The surface this nanobody covers lies on a Fido domain-containing protein from Actinomycetes. It is largely helical, mixing hydrophobic and polar side chains, and extends into loops that carry acidic residues.

Target sequence: MTEYLDANDVIQIAEITLGGRVGVRDWGLLQSAVARPQASVFGEDAYPTLFDKAAALLHSVSSNHSLVDGNKRTGWASAAVFLHINGHPLKEPLDEDAAEEFVLAVAQSQLSNPEIANRLRLFVA

Starting nanobody: QLQLVESGGGLVQAGGSMRLSCAASRNVSYYAGGWHRQAPGKQRELVAKIEYKKLTYADSVKGRFTISRDNTKNTVYLQMNSLKVEDTAVYYCAAKSIWMNIRYWGQGTQVTVSS

Co-folded model of the target and the binder:
Amino acid sequence: MTEYLDANDVIQIAEITLGGRVGVRDWGLLQSAVARPQASVFGEDAYPTLFDKAAALLHSVSSNHSLVDGNKRTGWASAAVFLHINGHPLKEPLDEDAAEEFVLAVAQSQLSNPEIANRLRLFVA
Amino acid sequence: QLQLVESGGGLVQAGGSMRLSCAASRNVSYYAGGWHRQAPGKQRELVAKIEYKKLTYADSVKGRFTISRDNTKNTVYLQMNSLKVEDTAVYYCAAKSIWMNIRYWGQGTQVTVSS
């Protein structure tokens, strides 16, 4: 079964990523972002594959400004943790420049969810 | 940013048991945790690794060593049973970030197995 992150998980990931306490600017947006991977339409998953789900999480956290700071980095870290706990750890070593460019494109809504999902596949082992 | 402190090492007779602990300054469930060791004159080698629910062991320790994690104490453990003289080494706790190219190391704890 798919393992999901909740808002508390994302806050903890953000605290690790930023190295300190993290402000939540909008709790409703945070809850919406963590719920998005589990969304359904007419009883079916809106995001059917693990990578579709990770893409939805990455996009929502990175772009909806639920946190005071660190939305892009937290979005990346959250998507990476989600894939990892579902059996898809990142490649070692991570191509950090590629990841940064990718996350910027996601946060600026330059990619569709399927495109984000396909790009995520390139980062996993 | 992540600090790792090993404890539990020391001197033990062959056939004995020992438990190593690695206390972390942050929640360890968001890292790939592990134990490595380095015997005199040898390269550091992986002993055991815990990646969320997946456990990996070096062939030389399978069936004798067990890695585990206690998230409430932010601690990773290595239970070492049926110890052999060949297990004598400095044991290092390691944690790898899941989403960055960052690996953290403890300072090491000596394990000496006497015959």

Nothing here is assayed: every structure and every effect on binding is a model's prediction. Numbering runs sequentially along each chain, without an antibody scheme. Each mutant is made from the baseline, the best nanobody so far, so edited residues always belong to the binder.

In CDR3, K96 forms a salt bridge with target E92, while W99 lies against target I13, I16, W76, A77 and V81. Do K96T and W99V together make a weaker binder?

Prediction: Yes, far weaker. The model finds no reliable placement. Threonine lacks the charge and valine has little of tryptophan's bulk, so either loss could be responsible.

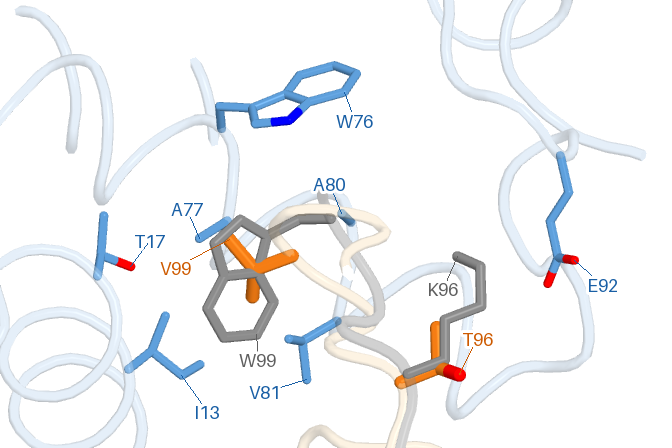
W99V and K96T overlaid on the baseline pose near target I13, W76, V81 and E92, with old side chains gray, new ones orange and target residues blue. The close-ups each come from a single predicted structure, whose polar contacts are dashed; the description keeps to bonds found in a majority of the models.

In CDR1, R26 grazes target E15, I16, G19 and G20, and N27 hydrogen-bonds to target Q12. Does a mutant with R26K and N27M retain, exceed or fall short of the baseline's binding?

Prediction: It falls far short, and its position on the target is uncertain. Lysine keeps the charge, so the loss of asparagine's amide is a plausible cause, though the edits are not separated.

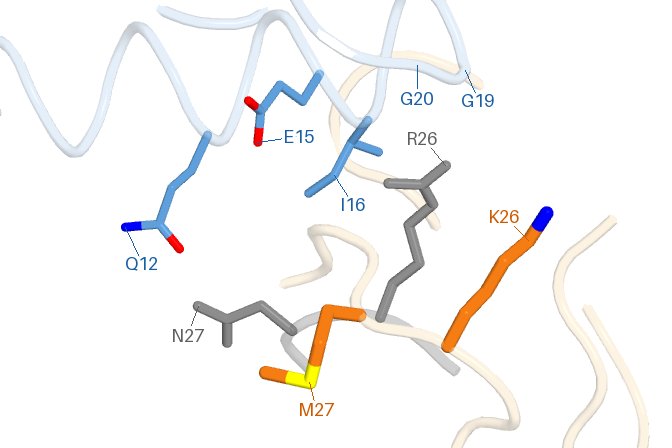
N27M and R26K overlaid on the baseline pose near target Q12, E15 and I16.

N27V and K96H replace the partners of target Q12 and E92, respectively. Is this mutant worse at binding than the baseline?

Prediction: Yes, much worse, with no dependable docking. Valine's side chain cannot hydrogen-bond and histidine is mostly neutral, so both polar links may suffer.

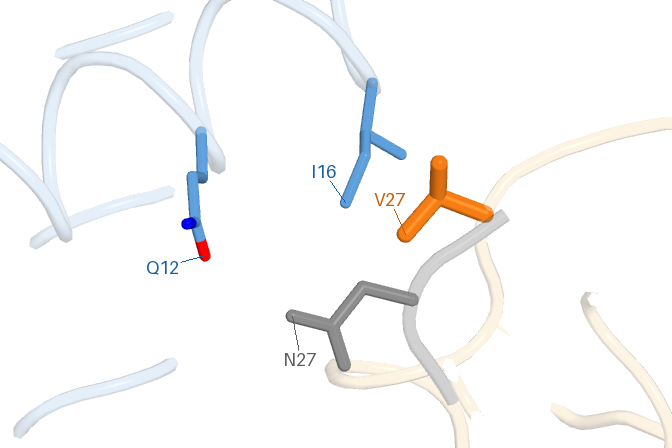
N27V beside target Q12 and I16.

Y30 in CDR1 hydrogen-bonds to target D9 and Q12 and rests against I13 and I16; I98 in CDR3 meets target A80, V81 and H84. Say we introduce Y30F and I98W: gain, loss or no real change in binding?

Prediction: A large loss. No clear arrangement emerges. The missing hydroxyl, crowding by the big indole ring, or both might account for it.

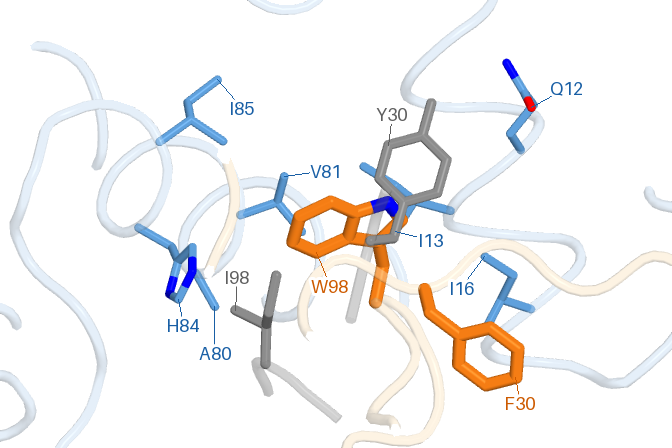
I98W and Y30F overlaid on the baseline pose near target Q12, I13, V81 and H84.

N101 in CDR3 sits against target P93, L94 and E96 and hydrogen-bonds to the backbone of L94. Would N101I weaken binding?

Prediction: Yes, greatly. The model cannot settle on a complex. Isoleucine is similar in size but branched and nonpolar, which suggests that this target loop needs a partner for its backbone.

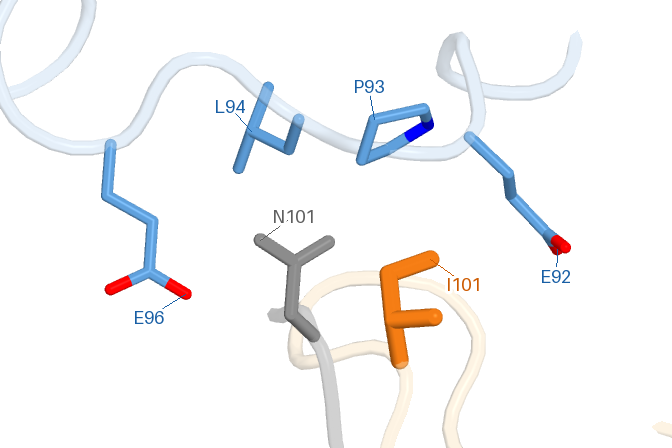
N101I beside target E92, P93, L94 and E96.

I98F puts an aromatic ring where isoleucine touches target A80, V81 and H84. Does this mutant match, exceed or fall short of the baseline's binding?

Prediction: It far exceeds it, and I98F is carried forward. F98 lies against target V81 and H84, and binder Y30 now reaches V81 too. A flat, nonpolar ring probably fits this helical patch better than a branched chain does.

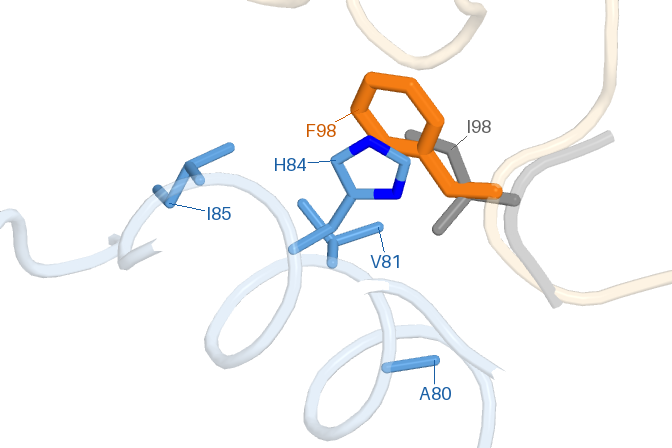
I98F beside target A80, V81, H84 and I85.

Binder Y30 now hydrogen-bonds to target D9 and also touches Q12, I13, I16 and V81. Is Y30F on its own worse at binding than the baseline?

Prediction: Yes, far worse, and the placement becomes unreliable. Only a hydroxyl is removed, so its bond to target D9 seems to help anchor CDR1 in this setting.

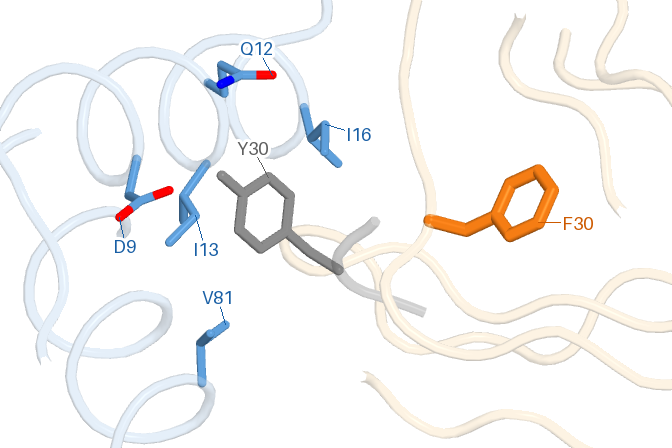
Y30F overlaid on the baseline pose near target D9, Q12, I13, I16 and V81.

S29 in CDR1 makes no lasting contact with the target. Say we lengthen it with S29Q: gain, loss or no real change?

Prediction: No real change, so the baseline keeps serine. Glutamine only brushes target D9 and Q12, apparently too lightly to matter here.

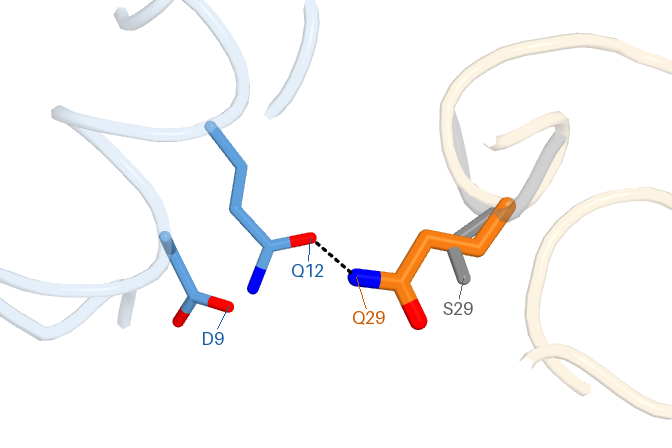
S29Q beside target D9 and Q12.

Y30T removes the ring that spans target D9, Q12, I13, I16 and V81, and F98L removes the one against target V81 and H84. Does the pair make a weaker binder?

Prediction: Yes, much weaker, with no trustworthy complex. The smaller side chains probably leave hydrophobic surface uncovered, though each edit's share is unknown.

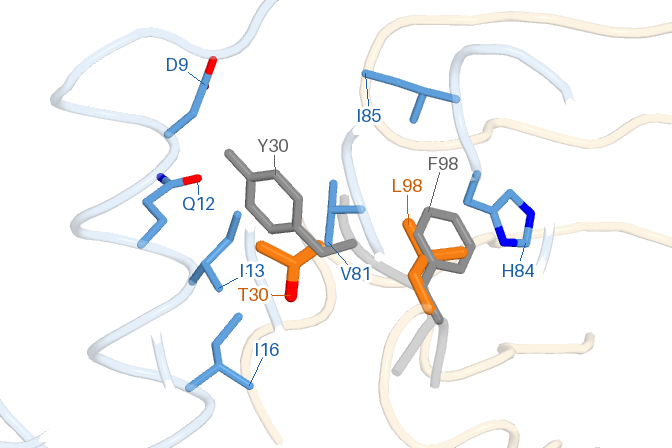
Y30T and F98L beside target D9, I13, V81 and H84.

S29Q and Y30F together alter the serine that lacks a steady partner and the tyrosine bonded to target D9. Does this mutant retain, exceed or fall short of the baseline's binding?

Prediction: It exceeds it, and both edits join the baseline. Q29 hydrogen-bonds to target Q12, while F30 nestles among target L5, D9, Q12, I13 and V81. Binder N27 now touches Q12 without a hydrogen bond, and binder W99 loses its contact and backbone bond with target W76. Singly, one edit is neutral and the other very harmful in the model. Glutamine may supply a polar anchor in place of the hydroxyl, freeing the ring to settle differently.

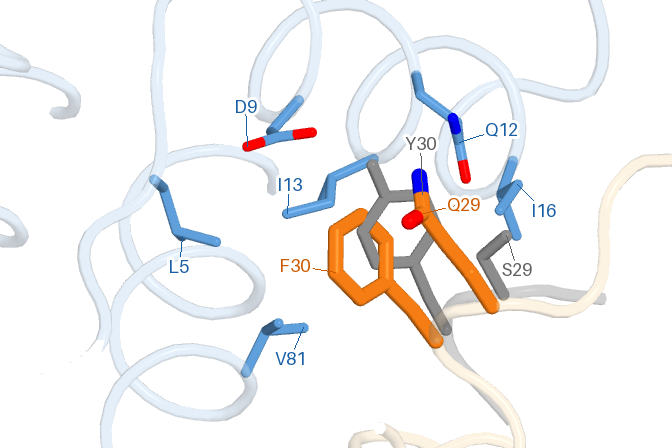
Y30F and S29Q beside target L5, D9, Q12, I13 and V81.

Binder N27 now simply rests against target Q12. Is the N27H mutant worse at binding than the baseline?

Prediction: Yes, by a wide margin. No convincing fit is found. Since asparagine has no hydrogen bond to the target left to lose, its compact shape or its influence on CDR1 may be what counts, which would also fit the methionine and valine mutants.

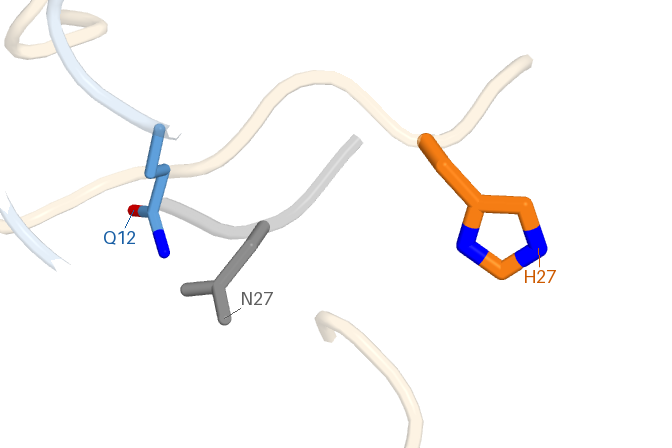
N27H overlaid on the baseline pose near target Q12.

Y52 in CDR2 hydrogen-bonds to target E3 and leans on E3 and I85. Say we make Y52P: gain, loss or no real change?

Prediction: A loss. Proline touches target H84 and I85 but gives up E3. Binder N27 and Q29 also lose packing against target Q12, and binder F30 against target L5. Tyrosine's reach and hydroxyl probably help seat the whole nanobody.

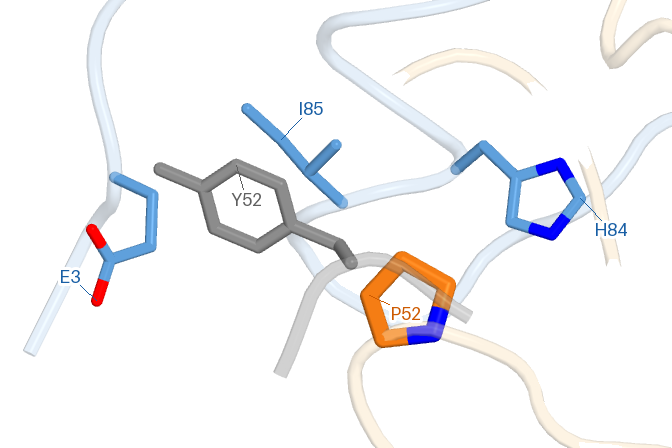
Y52P beside target E3, H84 and I85.

I102 in CDR3 has no regular partner on the target. Would trimming it with I102V weaken binding?

Prediction: Not weaker, just about equivalent, and isoleucine stays. Valine makes no steady contact either, so the interface presumably does not miss one carbon.

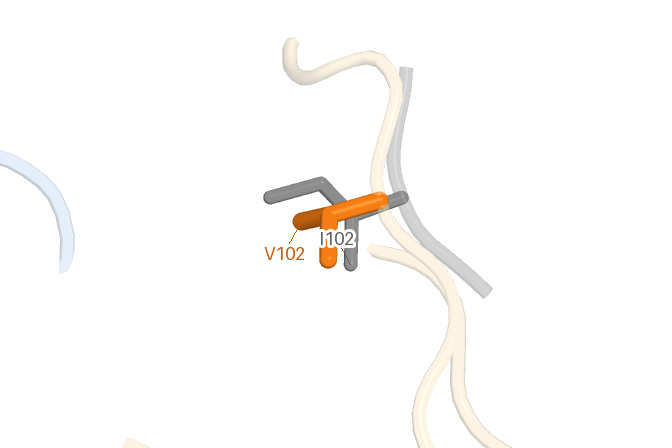
I102V, with no target residue near enough to draw.

Binder R26 lies against target I16, and E51 in CDR2 hydrogen-bonds to target H84. With R26M and E51N, does binding hold, rise or fall short of the baseline?

Prediction: It falls short. N51 still bonds to target H84 and packs against it, but M26 only skims target I16, and binder Q29 loses packing with target Q12. A looser CDR1 or the removal of either charge could contribute.

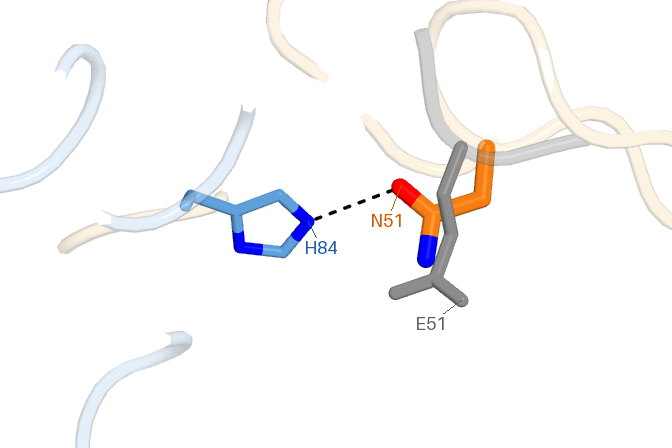
E51N beside target H84.

Binder F98 touches target V81, H84 and I85, while binder N101 hydrogen-bonds to target E96 and the L94 backbone. Is a mutant with F98Y and N101V worse at binding?

Prediction: Yes, far worse, with its docking unresolved. Like isoleucine earlier, valine cannot make asparagine's hydrogen bonds. That may be explanation enough, so tyrosine cannot be judged separately.

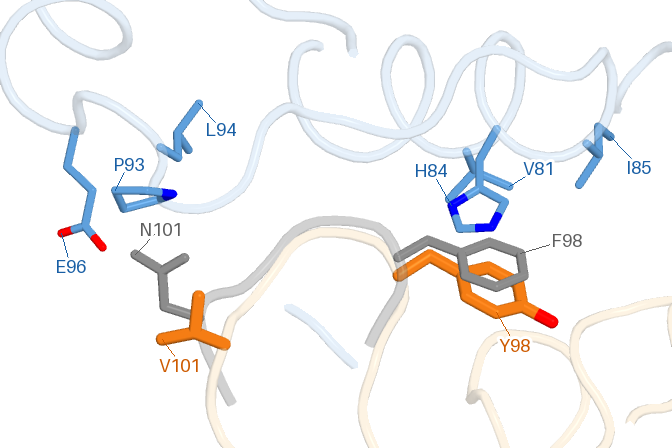
F98Y and N101V beside target V81, H84, L94 and E96.

Say E51V alone replaces the glutamate bonded to target H84. Gain, loss or no real change?

Prediction: A large loss. Valine hardly reaches the histidine, and binder Q29 loses packing with target Q12. The milder setback of the mutant containing E51N, which keeps the hydrogen bond, suggests that a polar partner for H84 matters.

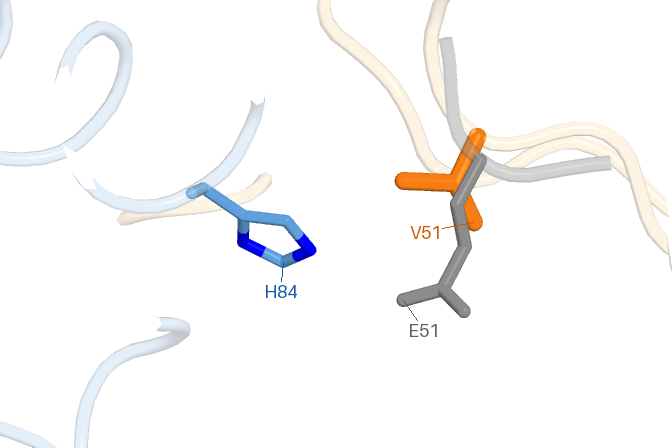
E51V beside target H84.

E51H changes that same partner of target H84, while N101R replaces the asparagine held against target P93, L94 and E96. Do they make a weaker binder?

Prediction: Yes, much weaker. H51 keeps the bond to target H84, and R101 forms a salt bridge with target E96 but leaves P93 and L94. Binder R26, Q29 and K96 also lose packing. The new charge pair seems a poor trade for a close fit, although H51 may share the blame.

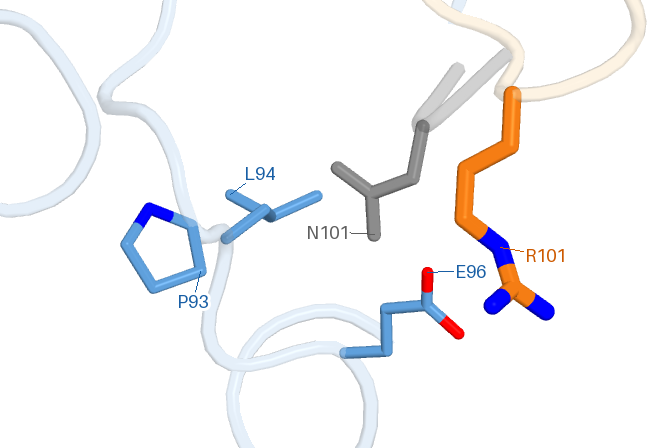
N101R beside target P93, L94 and E96.

Y31 in CDR1 rests on target I16. Does Y31S retain, exceed or fall short of the baseline's binding?

Prediction: It falls far short, and the model cannot place it with assurance. Serine is probably too small and polar to cover the isoleucine, and the ring may also support its own loop.

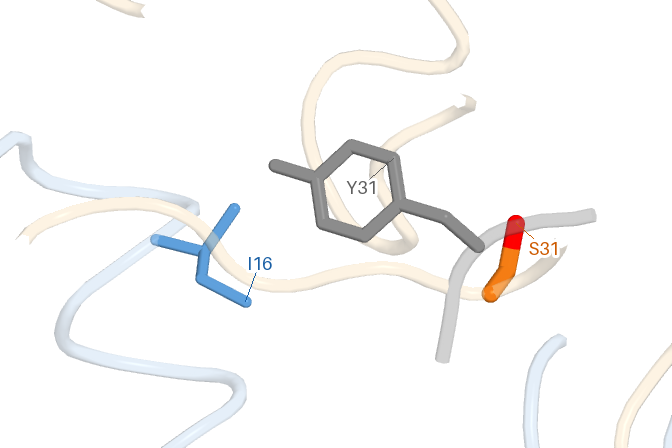
Y31S overlaid on the baseline pose near target I16.

S97 sits in CDR3 between binder K96 and F98, without a stable target contact. Say we introduce S97P: gain, loss or no real change?

Prediction: A gain, and S97P enters the baseline. Proline has no steady contact either, though binder F30 now reaches target I85 and binder Q29 loses packing with target Q12 while keeping its hydrogen bond. These contacts do not clearly explain the result; proline may stiffen CDR3 in a useful shape.

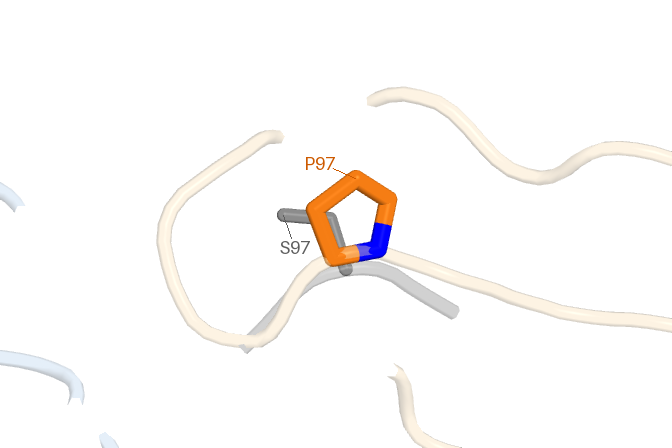
S97P, with no target residue near enough to draw.

The best design overall carries S29Q, Y30F, S97P and I98F. Its interface is modelled with confidence, and it is predicted to bind far better than the start.

Final nanobody: QLQLVESGGGLVQAGGSMRLSCAASRNVQFYAGGWHRQAPGKQRELVAKIEYKKLTYADSVKGRFTISRDNTKNTVYLQMNSLKVEDTAVYYCAAKPFWMNIRYWGQGTQVTVSS

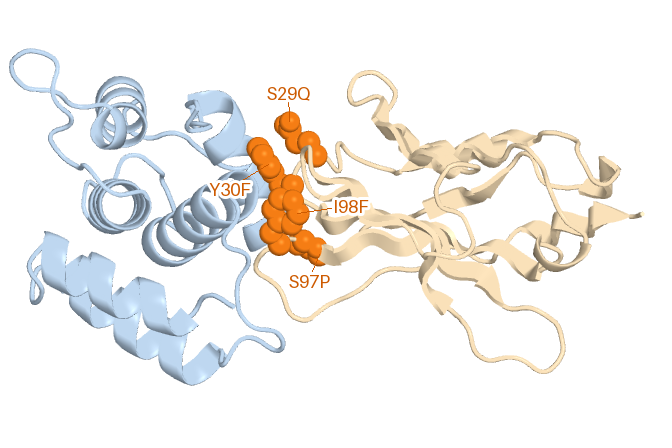
The whole final complex, with the target pale blue, the binder pale orange and side chains that differ from the start as orange spheres.

Against this target, the predictions favor an aromatic core over the helices. Binder F30 and W99 both span target I13 and V81, binder Y31 covers target I16, and binder F98 meets target V81 and H84. Phenylalanine at binder position 30 is favored alongside Q29, which bonds to target Q12; with serine at 29, tyrosine does much better. Proline is preferred to serine at 97, perhaps for loop shape.

Around that core, they favor keeping the binder's polar residues: N27 beside target Q12, E51 at target H84, Y52 at target E3, and N101 at the target's L94 backbone and E96. Binder K53 and K96 form salt bridges with target E3 and E92, respectively, though no mutant isolates their value. The predictions tolerate valine at binder position 102, but argue against shrinking the aromatic residues, replacing N27, or putting nonpolar side chains at 51 and 101.